Designing a minibinder against a colicin D immunity protein domain

An acidic surface studded with aromatic rings asks two things of a binder. Carboxylates that give up water need charged or hydrogen-bonding partners, while the rings beside them need close nonpolar packing. The largely helical site considered here, on a bacterial colicin D immunity protein domain-containing protein, poses both demands at once.

Target sequence: MNYHQTLMKMIERLISGEWSVSKFENEYYDFYLEEVPDKALSDEDSQFFGLVQEKLDWTDAAPDPESRSYGWMNHNEFIQLVQQQRDLYWNELRNQQPS

The starting design is an 86-residue, three-helix minibinder: NSSSIMSPDEKKELYKRANKIINSMSVEELREMLKMVKKALKEVYKQLKEAKAKGDSSEDIEDLEAELRFLQFLRSKALKKLRERQ

In silico complex, binder last:
Amino acid sequence: MNYHQTLMKMIERLISGEWSVSKFENEYYDFYLEEVPDKALSDEDSQFFGLVQEKLDWTDAAPDPESRSYGWMNHNEFIQLVQQQRDLYWNELRNQQPS
Amino acid sequence: NSSSIMSPDEKKELYKRANKIINSMSVEELREMLKMVKKALKEVYKQLKEAKAKGDSSEDIEDLEAELRFLQFLRSKALKKLRERQ
Repeated sequence: MNYHQTLMKMIERLISGEWSVSKFENEYYDFYLEEVPDKALSDEDSQFFGLVQEKLDWTDAAPDPESRSYGWMNHNEFIQLVQQQRDLYWNELRNQQPS
Repeated sequence: NSSSIMSPDEKKELYKRANKIINSMSVEELREMLKMVKKALKEVYKQLKEAKAKGDSSEDIEDLEAELRFLQFLRSKALKKLRERQ
């Protein structure tokens, strides 16, 4: 299985709106933590996909004001964060060609 | 100075083991864990605020932030599992 491609497809479905945040979490969270082997991803890949998993822990459909003061985000903010991090990740990959 | 920093692989292994345990918990176990985690979160937030105000070392602050992230993972996972059971 190409774990990088599978994870990226899930992220693209989230960003495009094909998947809700709830659907994305149901497909992504346990898969990333339990099914993706330690050596299947580079350190840079693991950092990006791990950050997405971590930020799901700080995401709620309707965070109250106290939760927001601790850094919780709503679904739209999570999607925007994931898109921004994907764009940074793609720029990093383009600049890190092996030679 | 940075002996408490886990590698990405070590962090993922810790989270994977915890994730499997939580996925197997009963509703009662989840509620008990959630009570303990919420109390621990309050204490870690207090300690982190005090450490930053005192100017504690970056290593000590990073340790507290790692603890905060792990407790938040436990809280989030417990809440999600409880919602699934409704």

Every structure described, and every gain, loss or lack of change, is computed rather than measured. Each step makes replacements in the working design, the best binder so far, and is judged against it.

The first step is K11R+Q72F. Binder Lys11, in helix 1, forms a salt bridge with target Glu54, while Gln72, in helix 3, hydrogen-bonds to the backbone of target Asp57 and packs against Asp57, Trp58 and Trp72. Taken together, the replacements appear to disfavor predicted binding strongly, and no reliable pose emerges. Arginine keeps the charge, whereas phenylalanine cannot keep the hydrogen bond, but their effects cannot be separated.

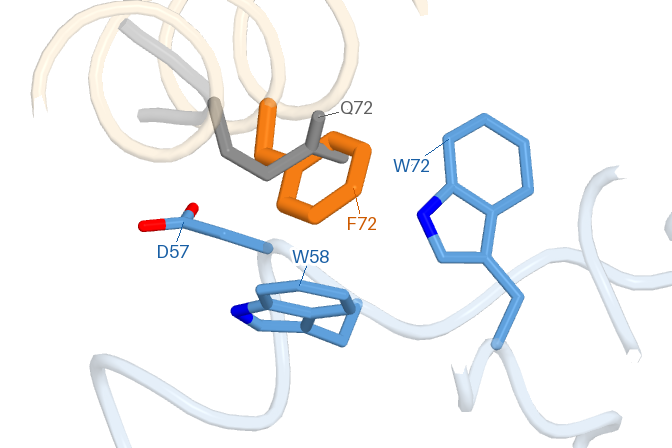
Q72F beside target Asp57, Trp58 and Trp72, with the old side chain gray, the new one orange and target residues blue. Each close-up shows one of several predicted models, with close polar atoms joined by dashes; only those that persist from model to model count as bonds in the text.

K20E+K80E reverses two charges. Binder Lys20, in helix 1, rests against target Glu34, and Lys80, in helix 3, packs and pairs with target Glu25. Scoring the variant suggests much poorer predicted binding, with no dependable placement on the target. Both replacements would bring a carboxylate toward another, so repulsion is a plausible cause.

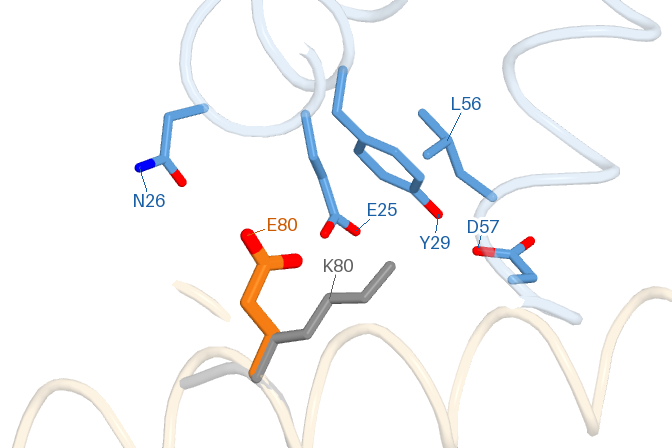
K80E laid onto the earlier pose, with target Glu25, Asn26, Tyr29, Leu56 and Asp57.

F73Q replaces a helix 3 ring that packs against target Tyr29 and Asp57. It is predicted to impair binding severely, and the model no longer settles on a complex. A flexible, polar glutamine is presumably a poor substitute for a flat hydrophobic face.

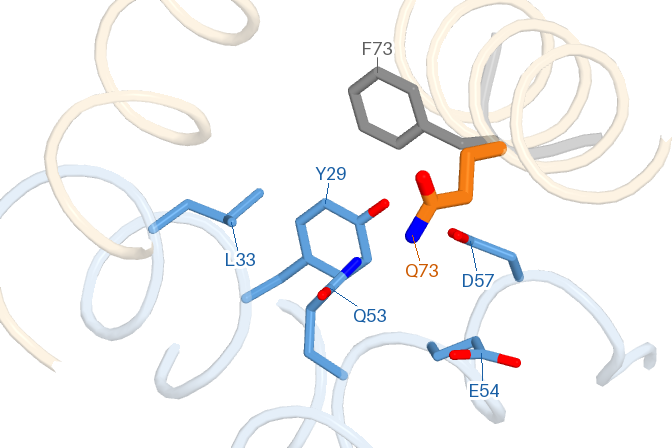
F73Q laid onto the earlier pose, with target Tyr29, Leu33, Gln53, Glu54 and Asp57.

F73Y adds a hydroxyl to that same ring against target Tyr29 and Asp57. The variant looks, in the prediction, like a far worse binder than the working design, and its pose is uncertain. Aromaticity alone is therefore insufficient. Together with the glutamine result, this suggests a snug, nonpolar space that accommodates a polar tip badly.

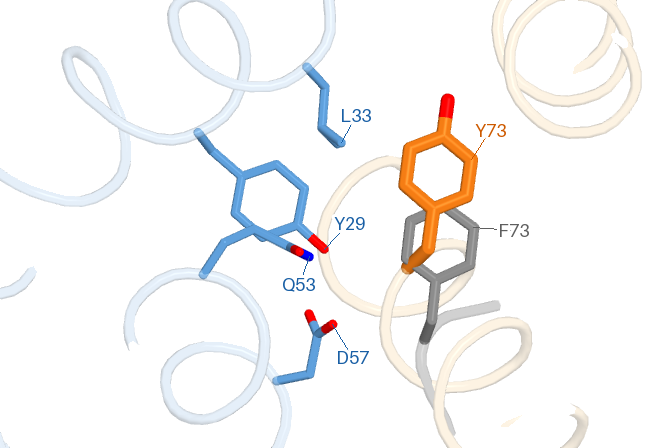
F73Y with target Tyr29, Leu33, Gln53 and Asp57.

K11N changes only the binder lysine that pairs with target Glu54. With asparagine present, the binder's hold is expected to loosen sharply, and no convincing pose remains. Shorter and uncharged, asparagine cannot reproduce the salt bridge, which suggests that both charge and reach matter here.

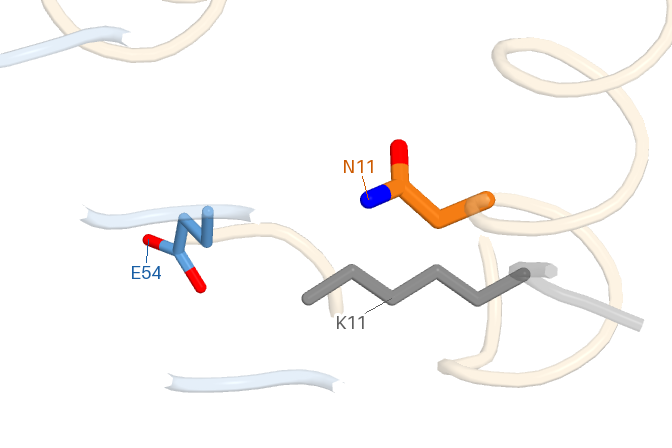
K11N with target Glu54.

The next step is N19M+Q72F. Binder Asn19, in helix 1, hydrogen-bonds to target Asp30 and Glu34 and touches Leu33, while Gln72 holds the target's Asp57 backbone beside the two tryptophans. Swapping in the pair is predicted to leave a much weaker binder that cannot be placed with confidence. Two amides give way to hydrophobic groups, perhaps stranding their polar partners. Q72F again has a companion, so its own cost is unknown.

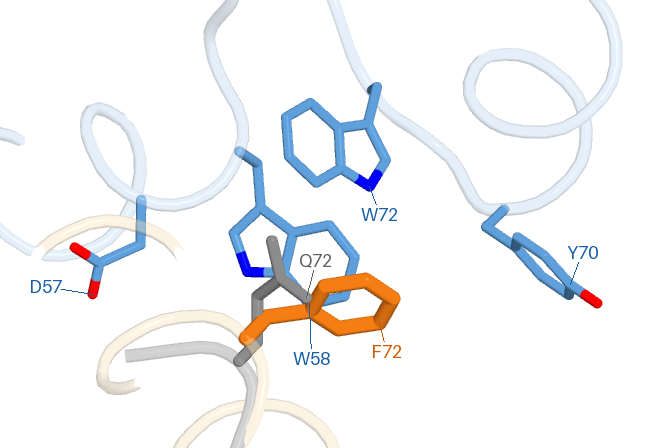
Q72F laid onto the earlier pose, with target Asp57, Trp58, Tyr70 and Trp72.

R69Y alters a helix 3 arginine that only grazes target Glu54. Taken on its own, it appears to be about neutral for computed binding, and the starting design is retained. The tyrosine packs against target Glu54 and Trp58, but the added contact may merely offset the loss of positive charge near an acidic surface.

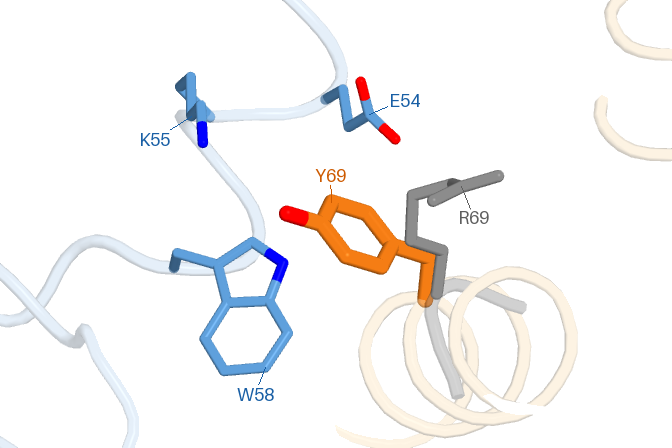
R69Y with target Glu54, Lys55 and Trp58.

A40E+R69N combines a change at binder Ala40, which lies in helix 2 without lasting target contact, with another at the arginine grazing target Glu54. Scoring the pair suggests better modelled binding, and it becomes the working design. Glu40 stays clear of the target, while Asn69 packs against Glu54 and hydrogen-bonds to Trp58. Elsewhere, binder Pro8 gains packing on target Asp43 and Ser46, binder Asp9 comes near the like charge of Asp43, and binder Lys80 stops packing on target Glu25. The new hydrogen bond is an attractive explanation, but neither replacement is tested alone.

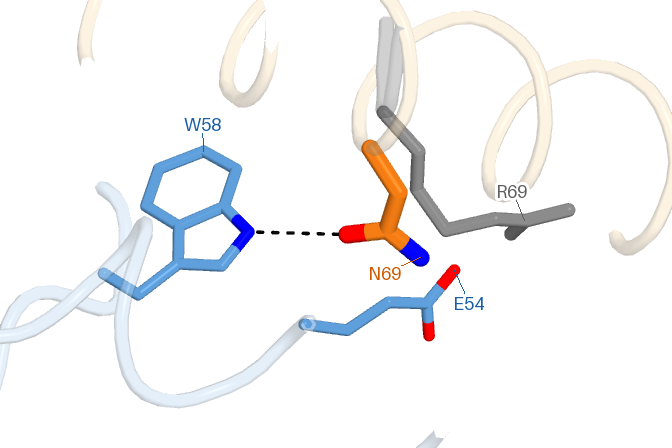
R69N with target Glu54 and Trp58.

P8S acts near the start of helix 1, where the proline now packs against target Asp43, Ser46 and Gln47. It is expected to impair binding greatly. Serine makes only glancing contact with Ser46 and Gln47. Proline's ring likely supplies both a compact packing surface and a backbone restraint that serine lacks.

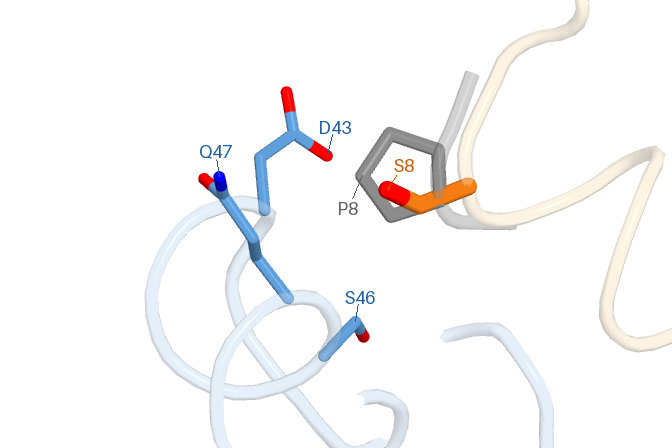
P8S with target Asp43, Ser46 and Gln47.

Y15H+K16D changes neighbors in helix 1. Binder Tyr15 packs against target Gln53 and Glu54 and hydrogen-bonds to the latter, and Lys16 lies on target Leu33. The modelled variant looks like a far worse binder than the working design and has no credible pose. Histidine may fall short of Glu54, while aspartate trades a long aliphatic chain for negative charge near target acids. Either could account for the loss.

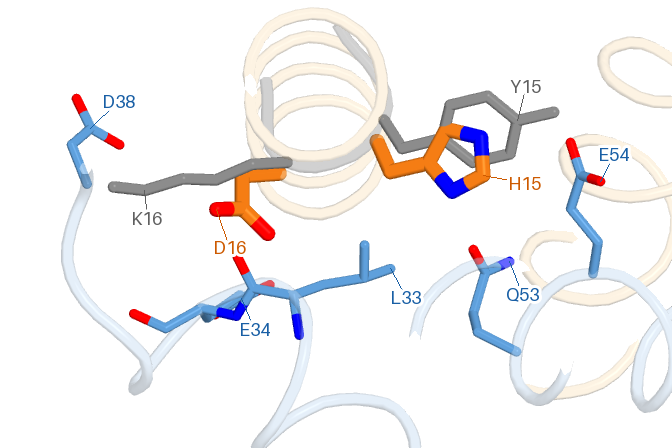
Y15H+K16D laid onto the earlier pose, with target Leu33, Glu34, Asp38, Gln53 and Glu54.

Y45R replaces a helix 2 tyrosine that packs against target Tyr70 and hydrogen-bonds to the backbone of Ser69. Provided arginine is present, the binder's hold is predicted to loosen. The new side chain finds no steady partner. Binder Lys12 also loses its hydrogen bond to the target's Tyr32 backbone, and binder Asn19 its packing on target Leu33. Positive charge seems no substitute for a well-placed ring.

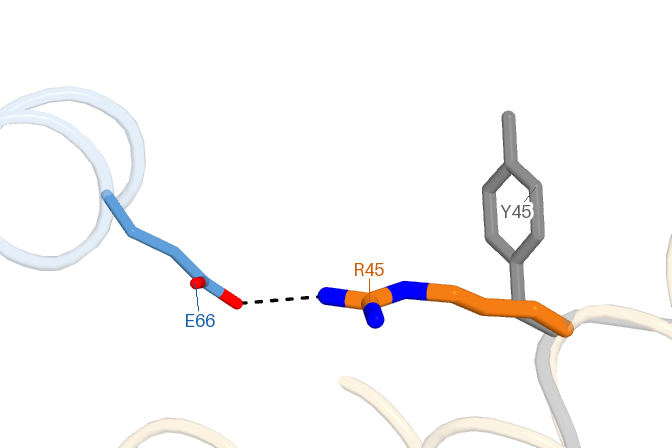
Y45R with target Glu66, the old binder laid onto the new pose.

K77F replaces the helix 3 lysine that forms a salt bridge with target Asp30. Swapping in phenylalanine is expected to leave a far weaker binder, and the model finds no trustworthy pose. The ring would deprive Asp30 of its counter-charge and might also crowd it.

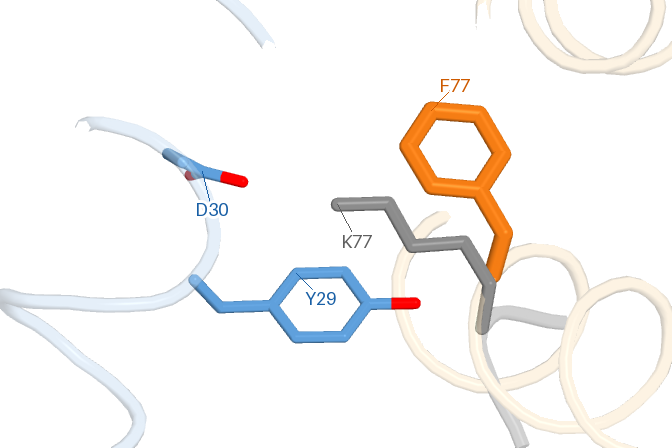
K77F with target Tyr29 and Asp30.

Y45F removes only the hydroxyl of the binder tyrosine that touches target Ser69 and Tyr70. Taken on its own, it appears to disfavor predicted binding. The ring still packs on Tyr70, but the bond to Ser69 is gone. In helix 1, Lys12 gains a hydrogen bond to the target's Leu33 backbone, while Lys16 and Asn19 lose their packing on Leu33 and Asn23 loses its bond to target Glu34. Since arginine also forfeits the Ser69 bond, that link may help to set the angle of the whole binder.

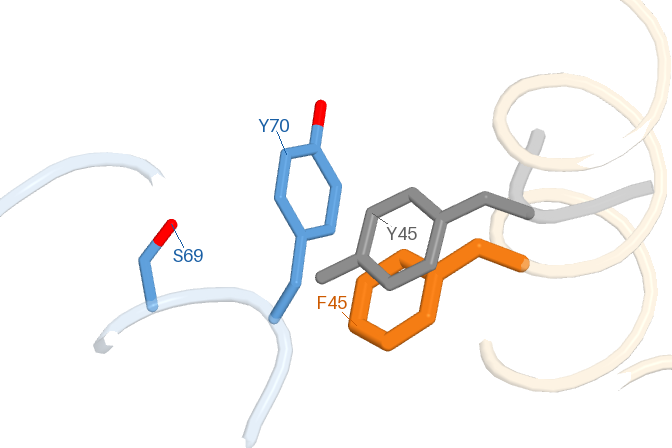
Y45F with target Ser69 and Tyr70.

K20N+N69V alters binder Lys20, which rests on target Glu34, and Asn69, which packs on target Glu54 and hydrogen-bonds to Trp58. Scoring it suggests much poorer computed binding, without a well-defined complex. Valine cannot form that bond and is less suited to a helix, while asparagine at position 20 removes a positive charge. Arginine and tyrosine are accommodated at position 69 without the bond, so its loss is unlikely to be the whole explanation.

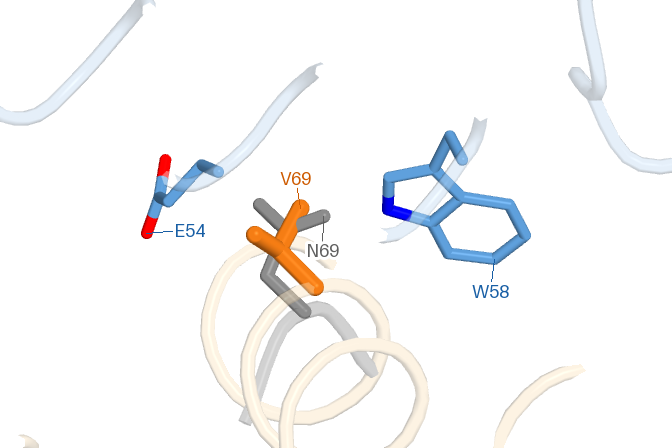
N69V laid onto the earlier pose, with target Glu54 and Trp58.

K12H replaces a helix 1 lysine that hydrogen-bonds to the backbones of target Tyr32 and Val36 and packs against Tyr32, Leu33 and Val36. It is predicted to improve binding substantially, and joins A40E+R69N in the working design. Histidine keeps the Tyr32 backbone bond and the packing on Tyr32 and Val36, but gives up the rest. The backbone of binder Asp9 now hydrogen-bonds to target Asp43, and binder Glu13 packs on target Asp38 and pairs with Lys39. Binder Asn19 loses its bond to target Asp30, and Phe73 its packing on target Asp57. A compact, rigid hydrogen-bond donor may let this end of helix 1 sit better against the target's loop.

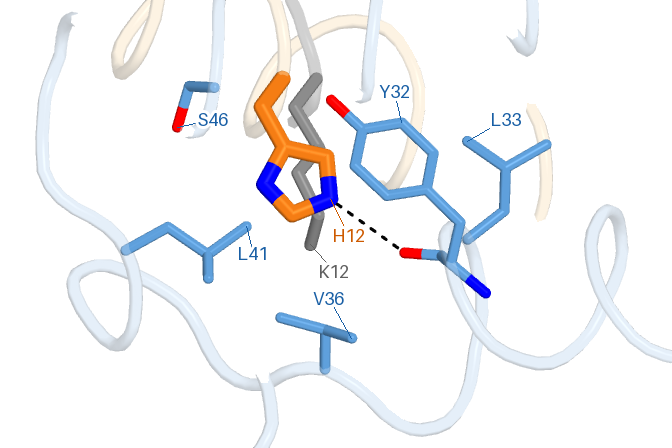
K12H with target Tyr32, Leu33, Val36, Leu41 and Ser46.

K11L+Y45R changes both the binder lysine paired with target Glu54 and the tyrosine against target Ser69 and Tyr70. The modelled variant looks like a far worse binder than the working design, and it adopts a different pose. Leu11 has no persistent contact, while Arg45 forms a salt bridge with target Glu66. That bridge apparently cannot compensate for losing two anchors, each already sensitive to replacement alone.

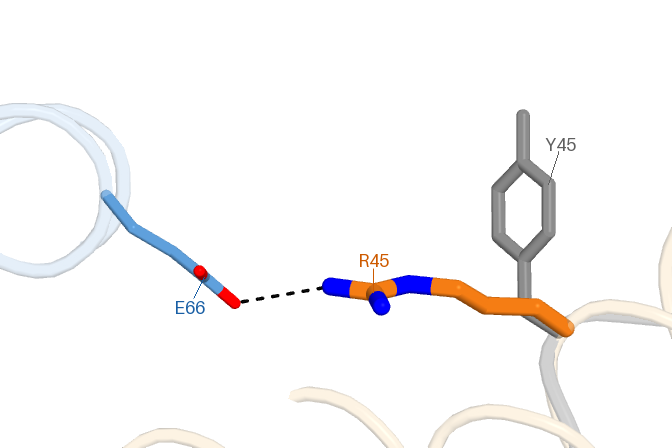
Y45R with target Glu66, the old binder laid onto the new pose.

K54R+D60E involves binder Lys54 in helix 2 and Asp60 in helix 3, neither of which keeps contact with the target. With both replacements present, the binder's grip is expected to stay about the same, and the working design stands. The new residues also remain off the interface and preserve the old charges, which likely explains the indifference.

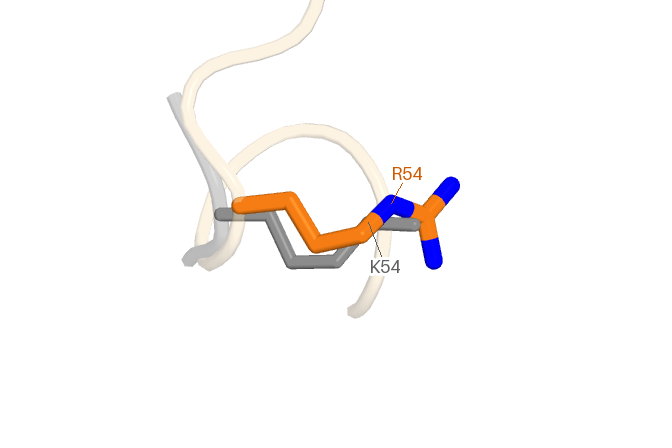
K54R, with no target residue near enough to be drawn.

H12Y enlarges the binder ring that packs on target Tyr32 and Val36 and hydrogen-bonds to the Tyr32 backbone. Swapping in tyrosine is predicted to leave a much weaker binder with no secure pose. Lysine can bend and histidine is compact, whereas tyrosine may be too long and rigid to fit while serving the same backbone partner.

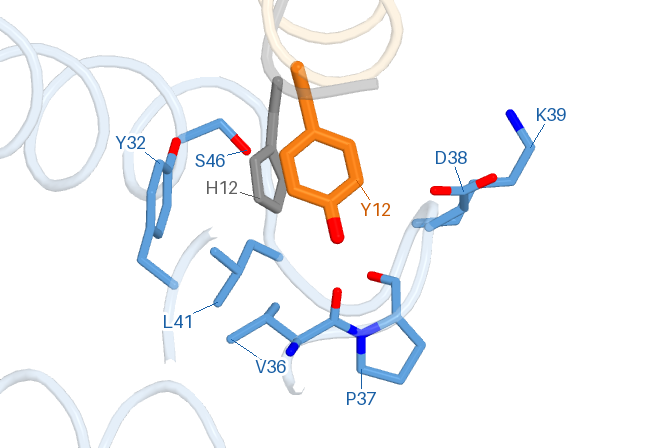
H12Y laid onto the earlier pose, with target Tyr32, Val36, Pro37, Asp38, Lys39, Leu41 and Ser46.

The best design overall carries K12H+A40E+R69N. It has a confidently modelled interface and is predicted to bind far better than the starting design.

Final sequence: NSSSIMSPDEKHELYKRANKIINSMSVEELREMLKMVKKELKEVYKQLKEAKAKGDSSEDIEDLEAELNFLQFLRSKALKKLRERQ

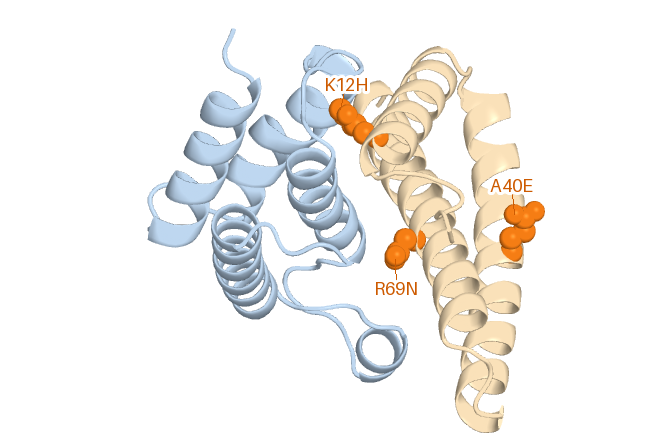
The final complex, with the target pale blue, the binder pale orange and side chains that differ from the start as orange spheres.

The predictions favor a binder that meets this target with helices 1 and 3, supported by Tyr45 from helix 2, whose ring and hydroxyl both seem to matter at target Tyr70 and Ser69. Helix 1 does best with proline at position 8 against target Asp43, Ser46 and Gln47, lysine at 11 for Glu54, and a compact histidine at 12 against Tyr32 and Val36. Helix 3 does best with unmodified phenylalanine at 73 against target Tyr29 and Leu33, and lysine at 77 for Asp30 and Glu34. Evidence from paired replacements, which is less decisive, supports keeping binder Tyr15, Lys16, Lys20 and Lys80, along with the amides of Asn19, Asn69 and Gln72.

The predictions discourage new acids facing the target's carboxylates, hydrophobic groups in place of salt bridges or hydrogen bonds, a polar tip at position 73 and a larger ring at position 12. Positive charge is not favored everywhere, as positions 12 and 45 show. On this acidic surface, the preferred side chain is the one whose size and hydrogen bonding match its particular neighbors.